The target was an XRE family transcriptional regulator from Hyphomicrobiales.

Target sequence: MQKEDWRARLSTALEKSDKSKRAVSLAAGLGPGYIHSILSEGKDPTVDNLIAVANALDVSVSYLLYGYDLTPETEKILSLLEKNPEARAGVFRILRSLQDN

Starting antibody Fv, numbered sequentially along each chain: VH: DVQLQESGPSLVKPSQTLSLTCSVTGDSVRYGGWSWIRKFPGNRLEYMGYVRFNGNVYYNPSLKSRISITRDTSKNQYYLDLNSVTTEDTATYYCANKGGVYWGQGTLVTVSA VL: DIVLTQSPATLSVTPGNSVSLSCRASQSLDDRFHWYQQKSHESPRLLIKFISTLMSGIPSRFSGSGSGTDFTLSINSVETEDFGMYFCQQALSDQKTFGGGTKLEIK

Computed backbone of the complex, before any changes:
């Protein structure tokens, strides 16, 4: 995931939020300028800080990093694949064939 | 462009449940927060509550025993259910994102015998 | 509950003149204070969030100020499109409330 993609999604989440940059920073348990430091000064957050920021903005960290998050259905599929490794190659072939259409 | 649209009955009888749907396009109800607000005759606005990305809800304490806000992420919709309505629930109902940036057009619901 | 009291209830103004709308809170607020405009037969529109942050597309003649319990929406050189209802909102916590509104009308 490229840095600028997740910072852009963070900015979009702020525009939709009922919290200011300062309010998000404080709700995440961080200094009041933390969001400014991430967006304007290029600071790289720790994982724990990014999780707290995401929650304050009503998004998952998966959304910030990847542009979507895993649904409960997708999590169940992944769990089944972990339990049934012999099926992984078959599932991969099915999914690749759908992309080739 | 994000668009929200309310749908549901315009007339509900007292003691019934008022059920409304908000259909969202241009954004996903899986992310952010999604609210219901109503405007009474006489221009008083009341914030009813919201549902968040993780499924958690907030309900206005004045409505807590009667209100339910849910969503269906596969249809990209979220819902208001208000139980045991009275004529005092007559209002224009709006769906809006939690930050108040996007609003539906509103739907007038009249509660009358 | 946090009560927001808007004054005046009605404000009559000639286009071109400037006005200020008042909103007072029953307790001190942080920056989670917003102004909405609602014209006849329209949905509320967010004008200013966080006391003074003008939303994209809102004309620069609108501005917001205040702190604590006292907040002001100012409109410099009112235009005919500005007439309608104006509501303040506090969102200090999830228990959001609105003011009773100020009707801005032509004098």
């Amino acid at each position: 995931m490229q840095k600028e993609d997740w910072r852009a999604r963070l900015s979009t989440a702020l525009e939709k939020s009922d919290k200011s940059k300062r309010a998000v920073s404080l709700a995440a348990g961080l200094g009041p300028g933390y969001i400014h430091s991430i967006l304007s000064e290029g600071k790289d957050p720790t994982v724990d800080n990014l999780i707290a920021v995401a929650n304050a903005l009503d998004v998952s960290v998966s959304y910030l990093l990847y542009g979507y998050d895993l649904t409960p259905e997708t999590e169940k599929i992944l769990s089944l694949l972990e339990k049934n490794p012999e099926a992984r190659a078959g599932v991969f072939r099915i999914l690749r064939s759908l992309q080739d259409n | 462009d994000v668009q929200l649209q309310e749908s549901g009955p315009s007339l509900v009888k007292p003691s019934q449940t008022l059920s409304l749907t908000c259909s969202v396009t241009g954004d996903s109800v899986r992310y952010g927060g999604w609210s219901w607000i109503r405007k009474f005759p006489g221009n008083r606005l009341e914030y009813m509550g919201y549902v968040r990305f993780n499924g958690n809800v907030y309900y206005n304490p004045s409505l807590k025993s009667r209100i339910s806000i849910t969503r269906d992420t596969s249809k990209n919709q979220y819902y208001l259910d208000l139980n045991s309505v009275t004529t005092e629930d007559t209002a224009t109902y709006y769906c809006a994102n939690k930050g108040g940036v996007y609003w539906g057009q509103g739907t007038l619901v009249t509660v009358s015998a | 509950d946090i009560v927001l009291t808007q004054s005046p209830a009605t404000l009559s103004v000639t286009p071109g003149n400037s006005v200020s709308l008042s909103c007072r809170a029953s307790q001190s607020l942080d920056d989670r204070f917003h102004w909405y405009q609602q014209k006849s037969h329209e949905s509320p529109r967010l004008l200013i969030k966080f006391i003074s942050t003008l939303m994209s597309g809102i004309p620069s003649r609108f501005s917001g100020s205040g702190s604590g319990t006292d907040f002001t929406l100012s409109i410099n050189s009112v235009e005919t499109e500005d007439f309608g209802m104006y509501f303040c909102q506090q969102a200090l916590s999830d228990q959001k409330t609105f003011g009773g509104g100020t009707k801005l009308e032509i004098k």

Every structure and binding outcome here was predicted, not measured.

## Design 1

VH Phe53 to Gly with VL Asp31 to Trp was computed to be strongly unfavorable against the starting baseline. VH Phe53 had rested against target Asp58, Val59 and Ser60, while VL Asp31 had hydrogen-bonded to target Ser20. No reliable pose emerged, so lost packing and added bulk were only possible explanations.

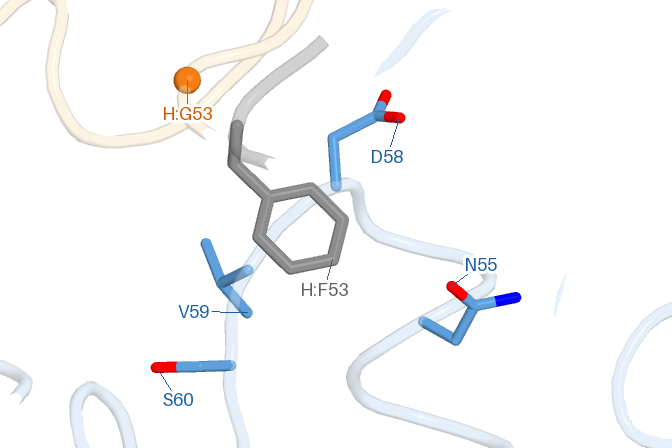
VH Phe53 to Gly overlaid on the baseline pose, with the old side chain gray, the new orange, and target Asn55, Asp58, Val59 and Ser60 blue. Throughout, dashed lines are the polar contacts of just the one model drawn; only those that persist from model to model count as bonds in the text.

## Design 2

Pairing VH Asn54 to Gln with VH Asn97 to Asp was computed to be highly unfavorable. VH Asn54 had only grazed target Asn55, but VH Asn97 had hydrogen-bonded to the target Lys16 backbone. Aspartate lacks asparagine's donor group, a plausible problem, though the new pose was uncertain.

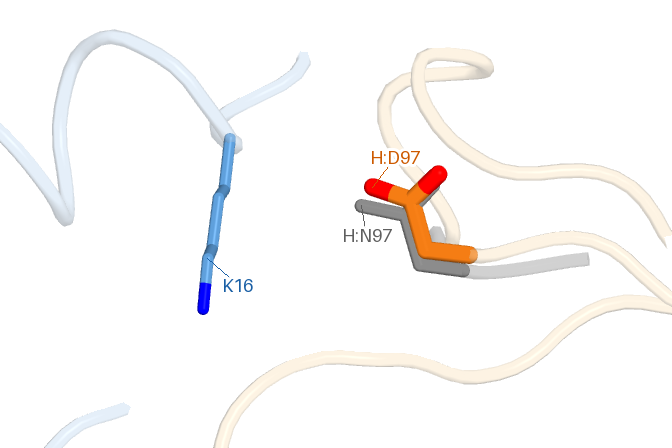
VH Asn97 to Asp beside target Lys16.

## Design 3

VH Asn97 to Trp and VH Tyr102 to Arg were together computed to be very unfavorable. Both original residues had contacted target Lys16. The variant could not be placed confidently; crowding or charge repulsion near that lysine may have contributed.

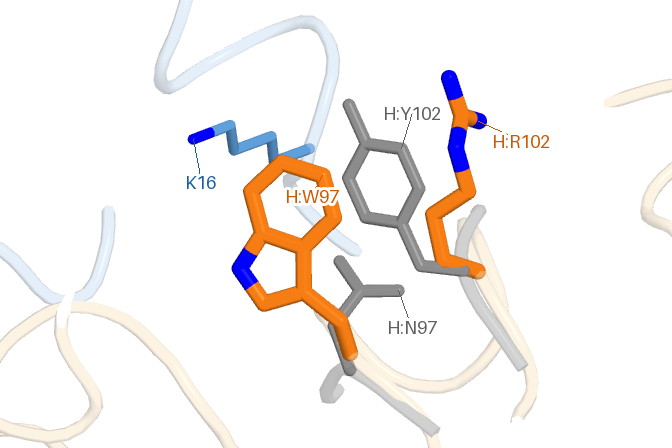
VH Asn97 to Trp and VH Tyr102 to Arg overlaid on the baseline pose near target Lys16.

## Design 4

With VH Phe53 to Met and VH Lys98 to Gln, the computed result was strongly unfavorable. VH Lys98 had formed salt bridges with target Asp18 and Asp58, which neutral glutamine cannot make. The aromatic ring at VH 53 was also gone, and no dependable pose remained.

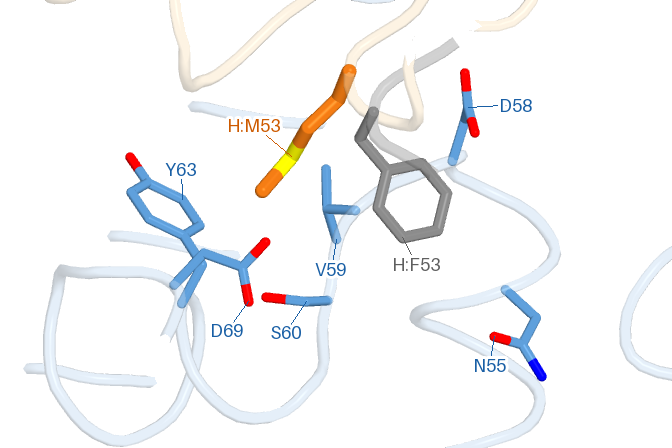
VH Phe53 to Met near target Asn55, Asp58, Val59 and Ser60.

## Design 5

VH Gly32 to Tyr plus VH Phe53 to Leu was computed to be sharply unfavorable. VH Gly32 had shared a backbone-to-backbone hydrogen bond with target Asp58, beside the VH Phe53 packing site. Tyrosine might have obstructed that close approach, but the new geometry was unresolved.

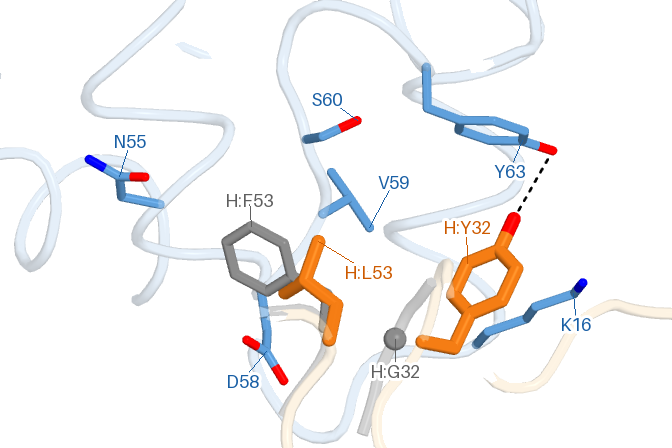
VH Gly32 to Tyr and VH Phe53 to Leu near target Asp58, Val59, Ser60 and Tyr63.

## Design 6

Combining VH Arg30 to Tyr and VH Tyr102 to Gln was computed to be unfavorable. VH Arg30 had held target Asp69 by a salt bridge and a hydrogen bond to its backbone, and VH Tyr102 had lain against target Lys16. Losing either the charge or the ring could have mattered; no trustworthy pose distinguished them.

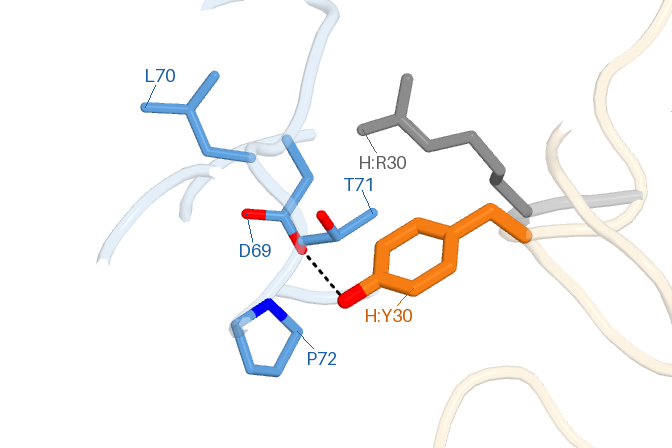
VH Arg30 to Tyr near target Asp69, Leu70, Thr71 and Pro72.

## Design 7

VH Gly32 to Ser with VL Lys96 to Gly was computed to be unfavorable. The serine only brushed target Asp58 and Val59, losing glycine's backbone bond, and the VL Lys96 salt bridge to target Asp18 disappeared. VH Arg30 also lost its bond to the target Asp69 backbone. New packing by VH Arg52 on target Asp58 apparently did not compensate.

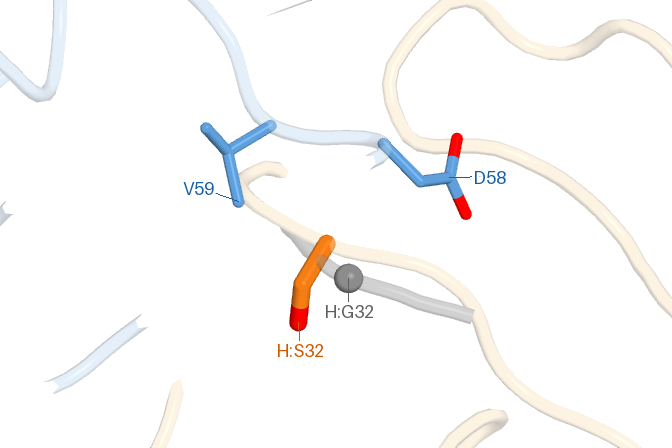
VH Gly32 to Ser beside target Asp58 and Val59.

## Design 8

For VH Arg30 to Lys with VH Arg52 to Ile, the computed outcome was very unfavorable. VH Arg52 had hydrogen-bonded to target Asn55 and paired with target Asp58. Isoleucine's side chain can do neither, whereas lysine at least preserved the charge at VH 30. Without a reliable pose, the cause stayed uncertain.

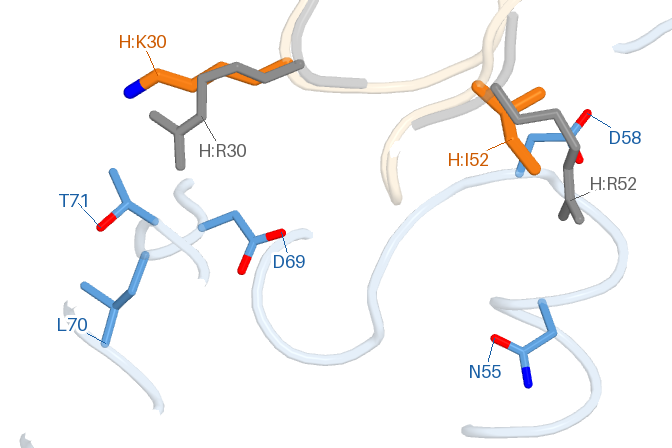
VH Arg52 to Ile and VH Arg30 to Lys near target Asn55, Asp58 and Asp69.

## Design 9

VH Val29 to Ile with VL Ala91 to Thr was computed to be favorable, and both mutations entered the baseline. VL Thr91 packed against target Asp18, where alanine had made no lasting contact. Neither residue at VH 29 steadily touched the target, so any effect there was probably indirect.

Elsewhere, VL Asp30 gained a salt bridge to target Arg22, and VL Arg32 settled against target Lys19. These gains may have outweighed losing the VH Arg30 bond to the target Asp69 backbone and the VH Lys98 bridge to target Asp18.

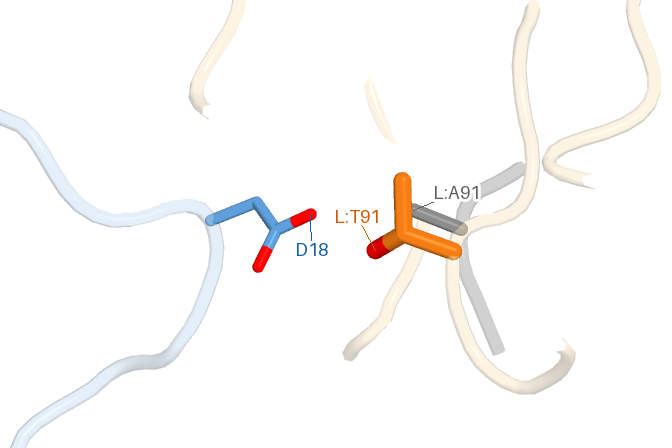
VL Ala91 to Thr beside target Asp18.

## Design 10

VH Phe53 to Ile and VL Arg32 to His were computed to be strongly unfavorable against the new baseline. Isoleucine kept the packing and added a backbone hydrogen bond with target Asp58, but histidine lost arginine's salt bridge and hydrogen bond to target Asp18. Bonds from VH Gly32 to target Asp58 and VH Arg52 to the target Asn55 side chain also vanished, suggesting a wider disturbance.

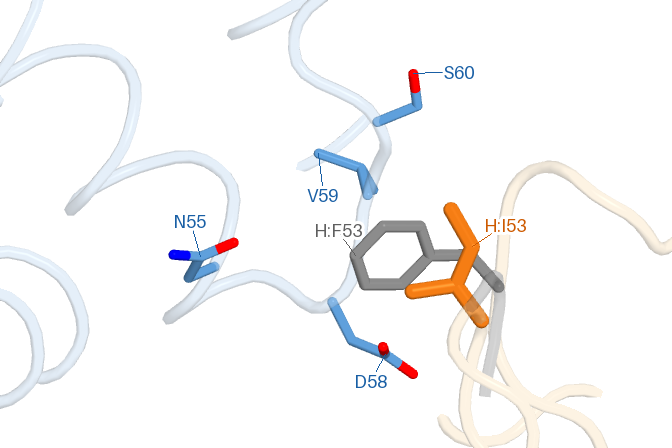
VH Phe53 to Ile near target Asn55, Asp58, Val59 and Ser60.

## Design 11

Together, VH Gly33 to Leu and VL Arg32 to Ile were computed to be highly unfavorable. Leucine pressed against target Asp58, which glycine had scarcely reached. Isoleucine gave up arginine's bonds to target Asp18 and lay against target Lys19, Ser20 and Ala23. VH Lys98 gained contacts with target Ser17 and Leu57, but VH Asn97 lost its bond to the target Lys16 backbone, perhaps a costly exchange.

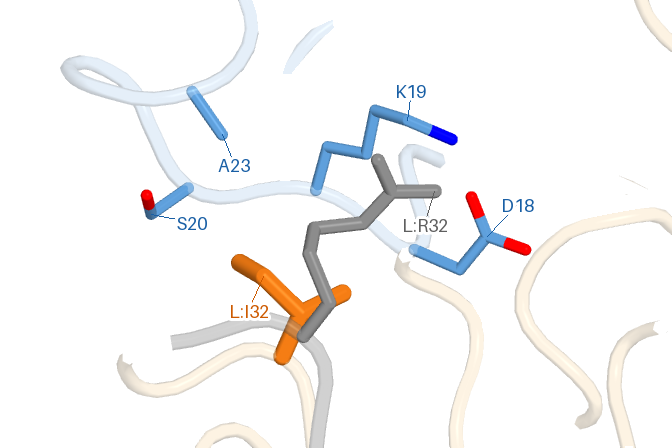
VL Arg32 to Ile near target Asp18, Lys19, Ser20 and Ala23.

## Design 12

VH Arg52 to Ala plus VL Asp31 to Glu was computed to be very unfavorable. Alanine removed the group that had bonded to target Asn55 and Asp58, while glutamate lengthened the partner of target Ser20. As in design 8, replacing VH Arg52 coincided with an unreliable pose.

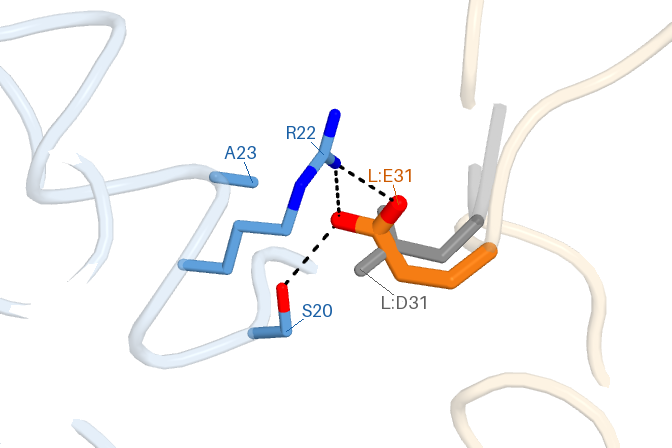
VL Asp31 to Glu near target Ser20, Arg22 and Ala23.

## Design 13

The combination of VH Tyr31 to Arg and VL Arg32 to Ala was computed to be favorable and became the baseline. VH Arg31 kept tyrosine's packing against target Tyr63 and replaced a hydrogen bond to the target Asp69 backbone with a salt bridge to its side chain.

VL Ala32 surrendered arginine's bonds to target Asp18 but removed a positive charge near target Lys19, and VL Thr91 gained a bond to the target Asp18 backbone. Better charge matching may have helped, though neither mutation was tested alone.

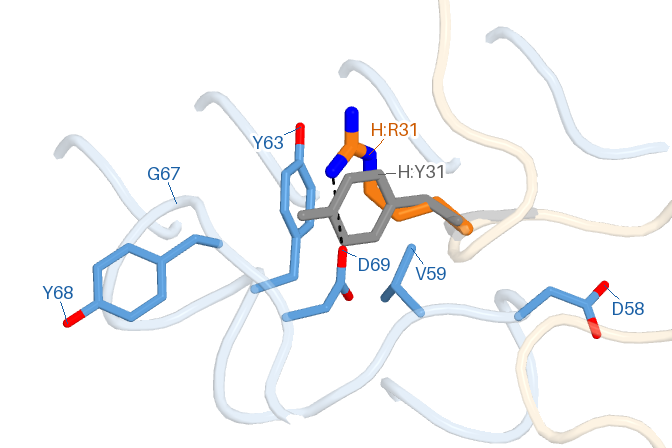
VH Tyr31 to Arg near target Tyr63, Tyr68 and Asp69.

## Design 14

VH Phe53 to Leu with VH Gly99 to Asn was computed to be sharply unfavorable. The ring had covered target Asn55 and Asp58 through Ser60, while VH Gly99 had skimmed target Lys16 through Asp18. Reduced packing or crowding was plausible, but no confident placement was found.

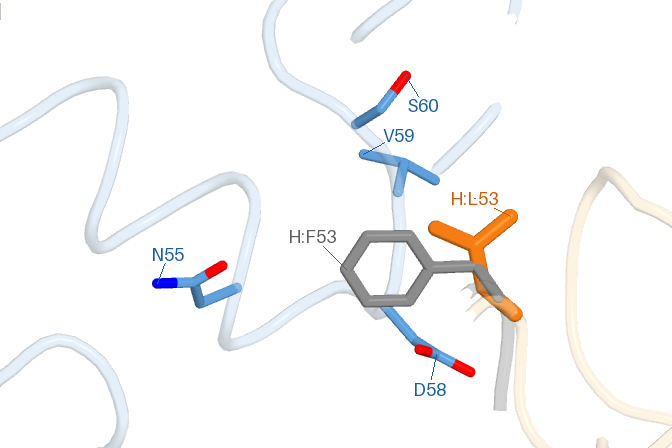
VH Phe53 to Leu near target Asn55, Asp58, Val59 and Ser60.

## Design 15

VH Arg31 to Ile with VL Phe50 to His was computed to be roughly neutral, leaving the baseline unchanged. Isoleucine retained contact with target Tyr63 but lost the target Asp69 salt bridge. Histidine preserved packing along target Asp18 through Ser20 and added hydrogen bonds to that backbone, while VL Thr91 lost its own. Gains and losses may have cancelled.

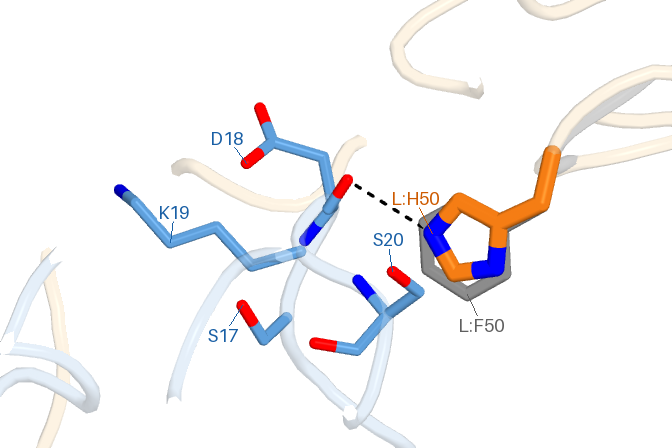
VL Phe50 to His near target Asp18, Lys19 and Ser20.

## Design 16

For VL Asp31 to Thr and VL Phe50 to Ser, the computed effect was about neutral, and neither was kept. Threonine maintained the hydrogen bond to target Ser20, and serine traded ring packing for a bond to that residue's backbone. VL Lys49 switched backbone partners from target Glu15 to Leu14. This region seemed to accept alternative polar contacts.

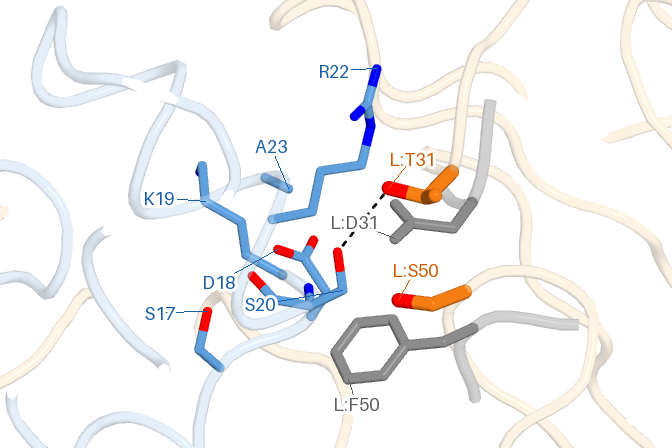
VL Phe50 to Ser and VL Asp31 to Thr near target Asp18, Lys19, Ser20 and Arg22.

## Design 17

VH Arg31 to Ile with VH Gly33 to Arg was computed to be strongly unfavorable. The salt bridge to target Asp69 disappeared, while VH Arg33 formed one with target Asp58. As in design 11, VH Lys98 gained contacts and VH Asn97 lost its bond to target Lys16. Since VH Ile31 had appeared in a neutral design, bulk at VH 33 was the likelier cause.

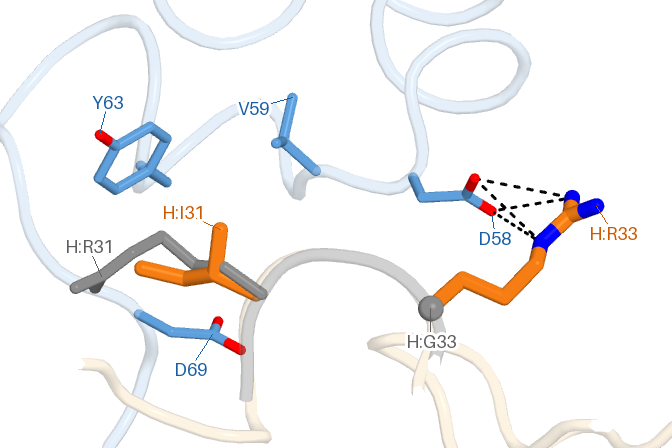
VH Arg31 to Ile and VH Gly33 to Arg near target Asp58, Val59, Tyr63 and Asp69.

## What the predictions favored

Design 13 was the best overall, computed to be far more favorable than the start. It carried VH Val29 to Ile, VH Tyr31 to Arg, VL Arg32 to Ala and VL Ala91 to Thr.

Final sequence: VH: DVQLQESGPSLVKPSQTLSLTCSVTGDSIRRGGWSWIRKFPGNRLEYMGYVRFNGNVYYNPSLKSRISITRDTSKNQYYLDLNSVTTEDTATYYCANKGGVYWGQGTLVTVSA VL: DIVLTQSPATLSVTPGNSVSLSCRASQSLDDAFHWYQQKSHESPRLLIKFISTLMSGIPSRFSGSGSGTDFTLSINSVETEDFGMYFCQQTLSDQKTFGGGTKLEIK

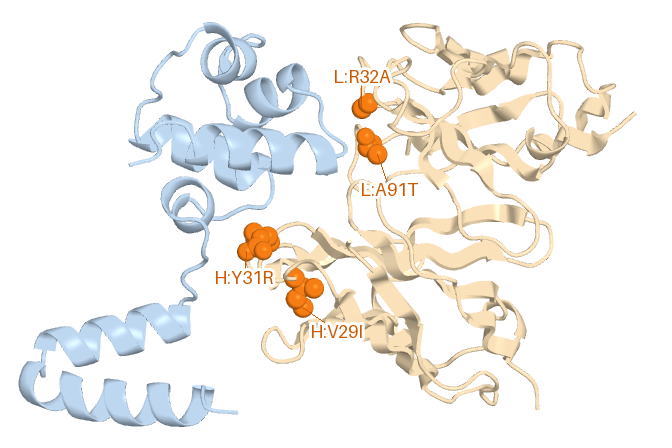
The final complex, with the target pale blue, the binder pale orange and side chains changed from the start as orange spheres.

Because mutations came in pairs, preferences at single positions remained inferences. The predictions favored positive side chains facing the target's aspartates: VH Arg52 and VH Lys98 at Asp58, VH Arg31 at Asp69, and VL Lys96 at Asp18. They also favored an aromatic ring at VH 53, and hydrogen bonds to the target backbone from VH Gly32, VH Asn97 and VL Thr91. Acidic VH Asp27 and VL Asp30 complemented target Lys16 and Arg22, while VL 31 and VL 50 tolerated small polar replacements.

The changes to avoid, by these predictions, were replacing VH Arg52, Phe53 or Asn97 and enlarging VH Gly32, Gly33 or Gly99, even where a larger side chain offered a new contact.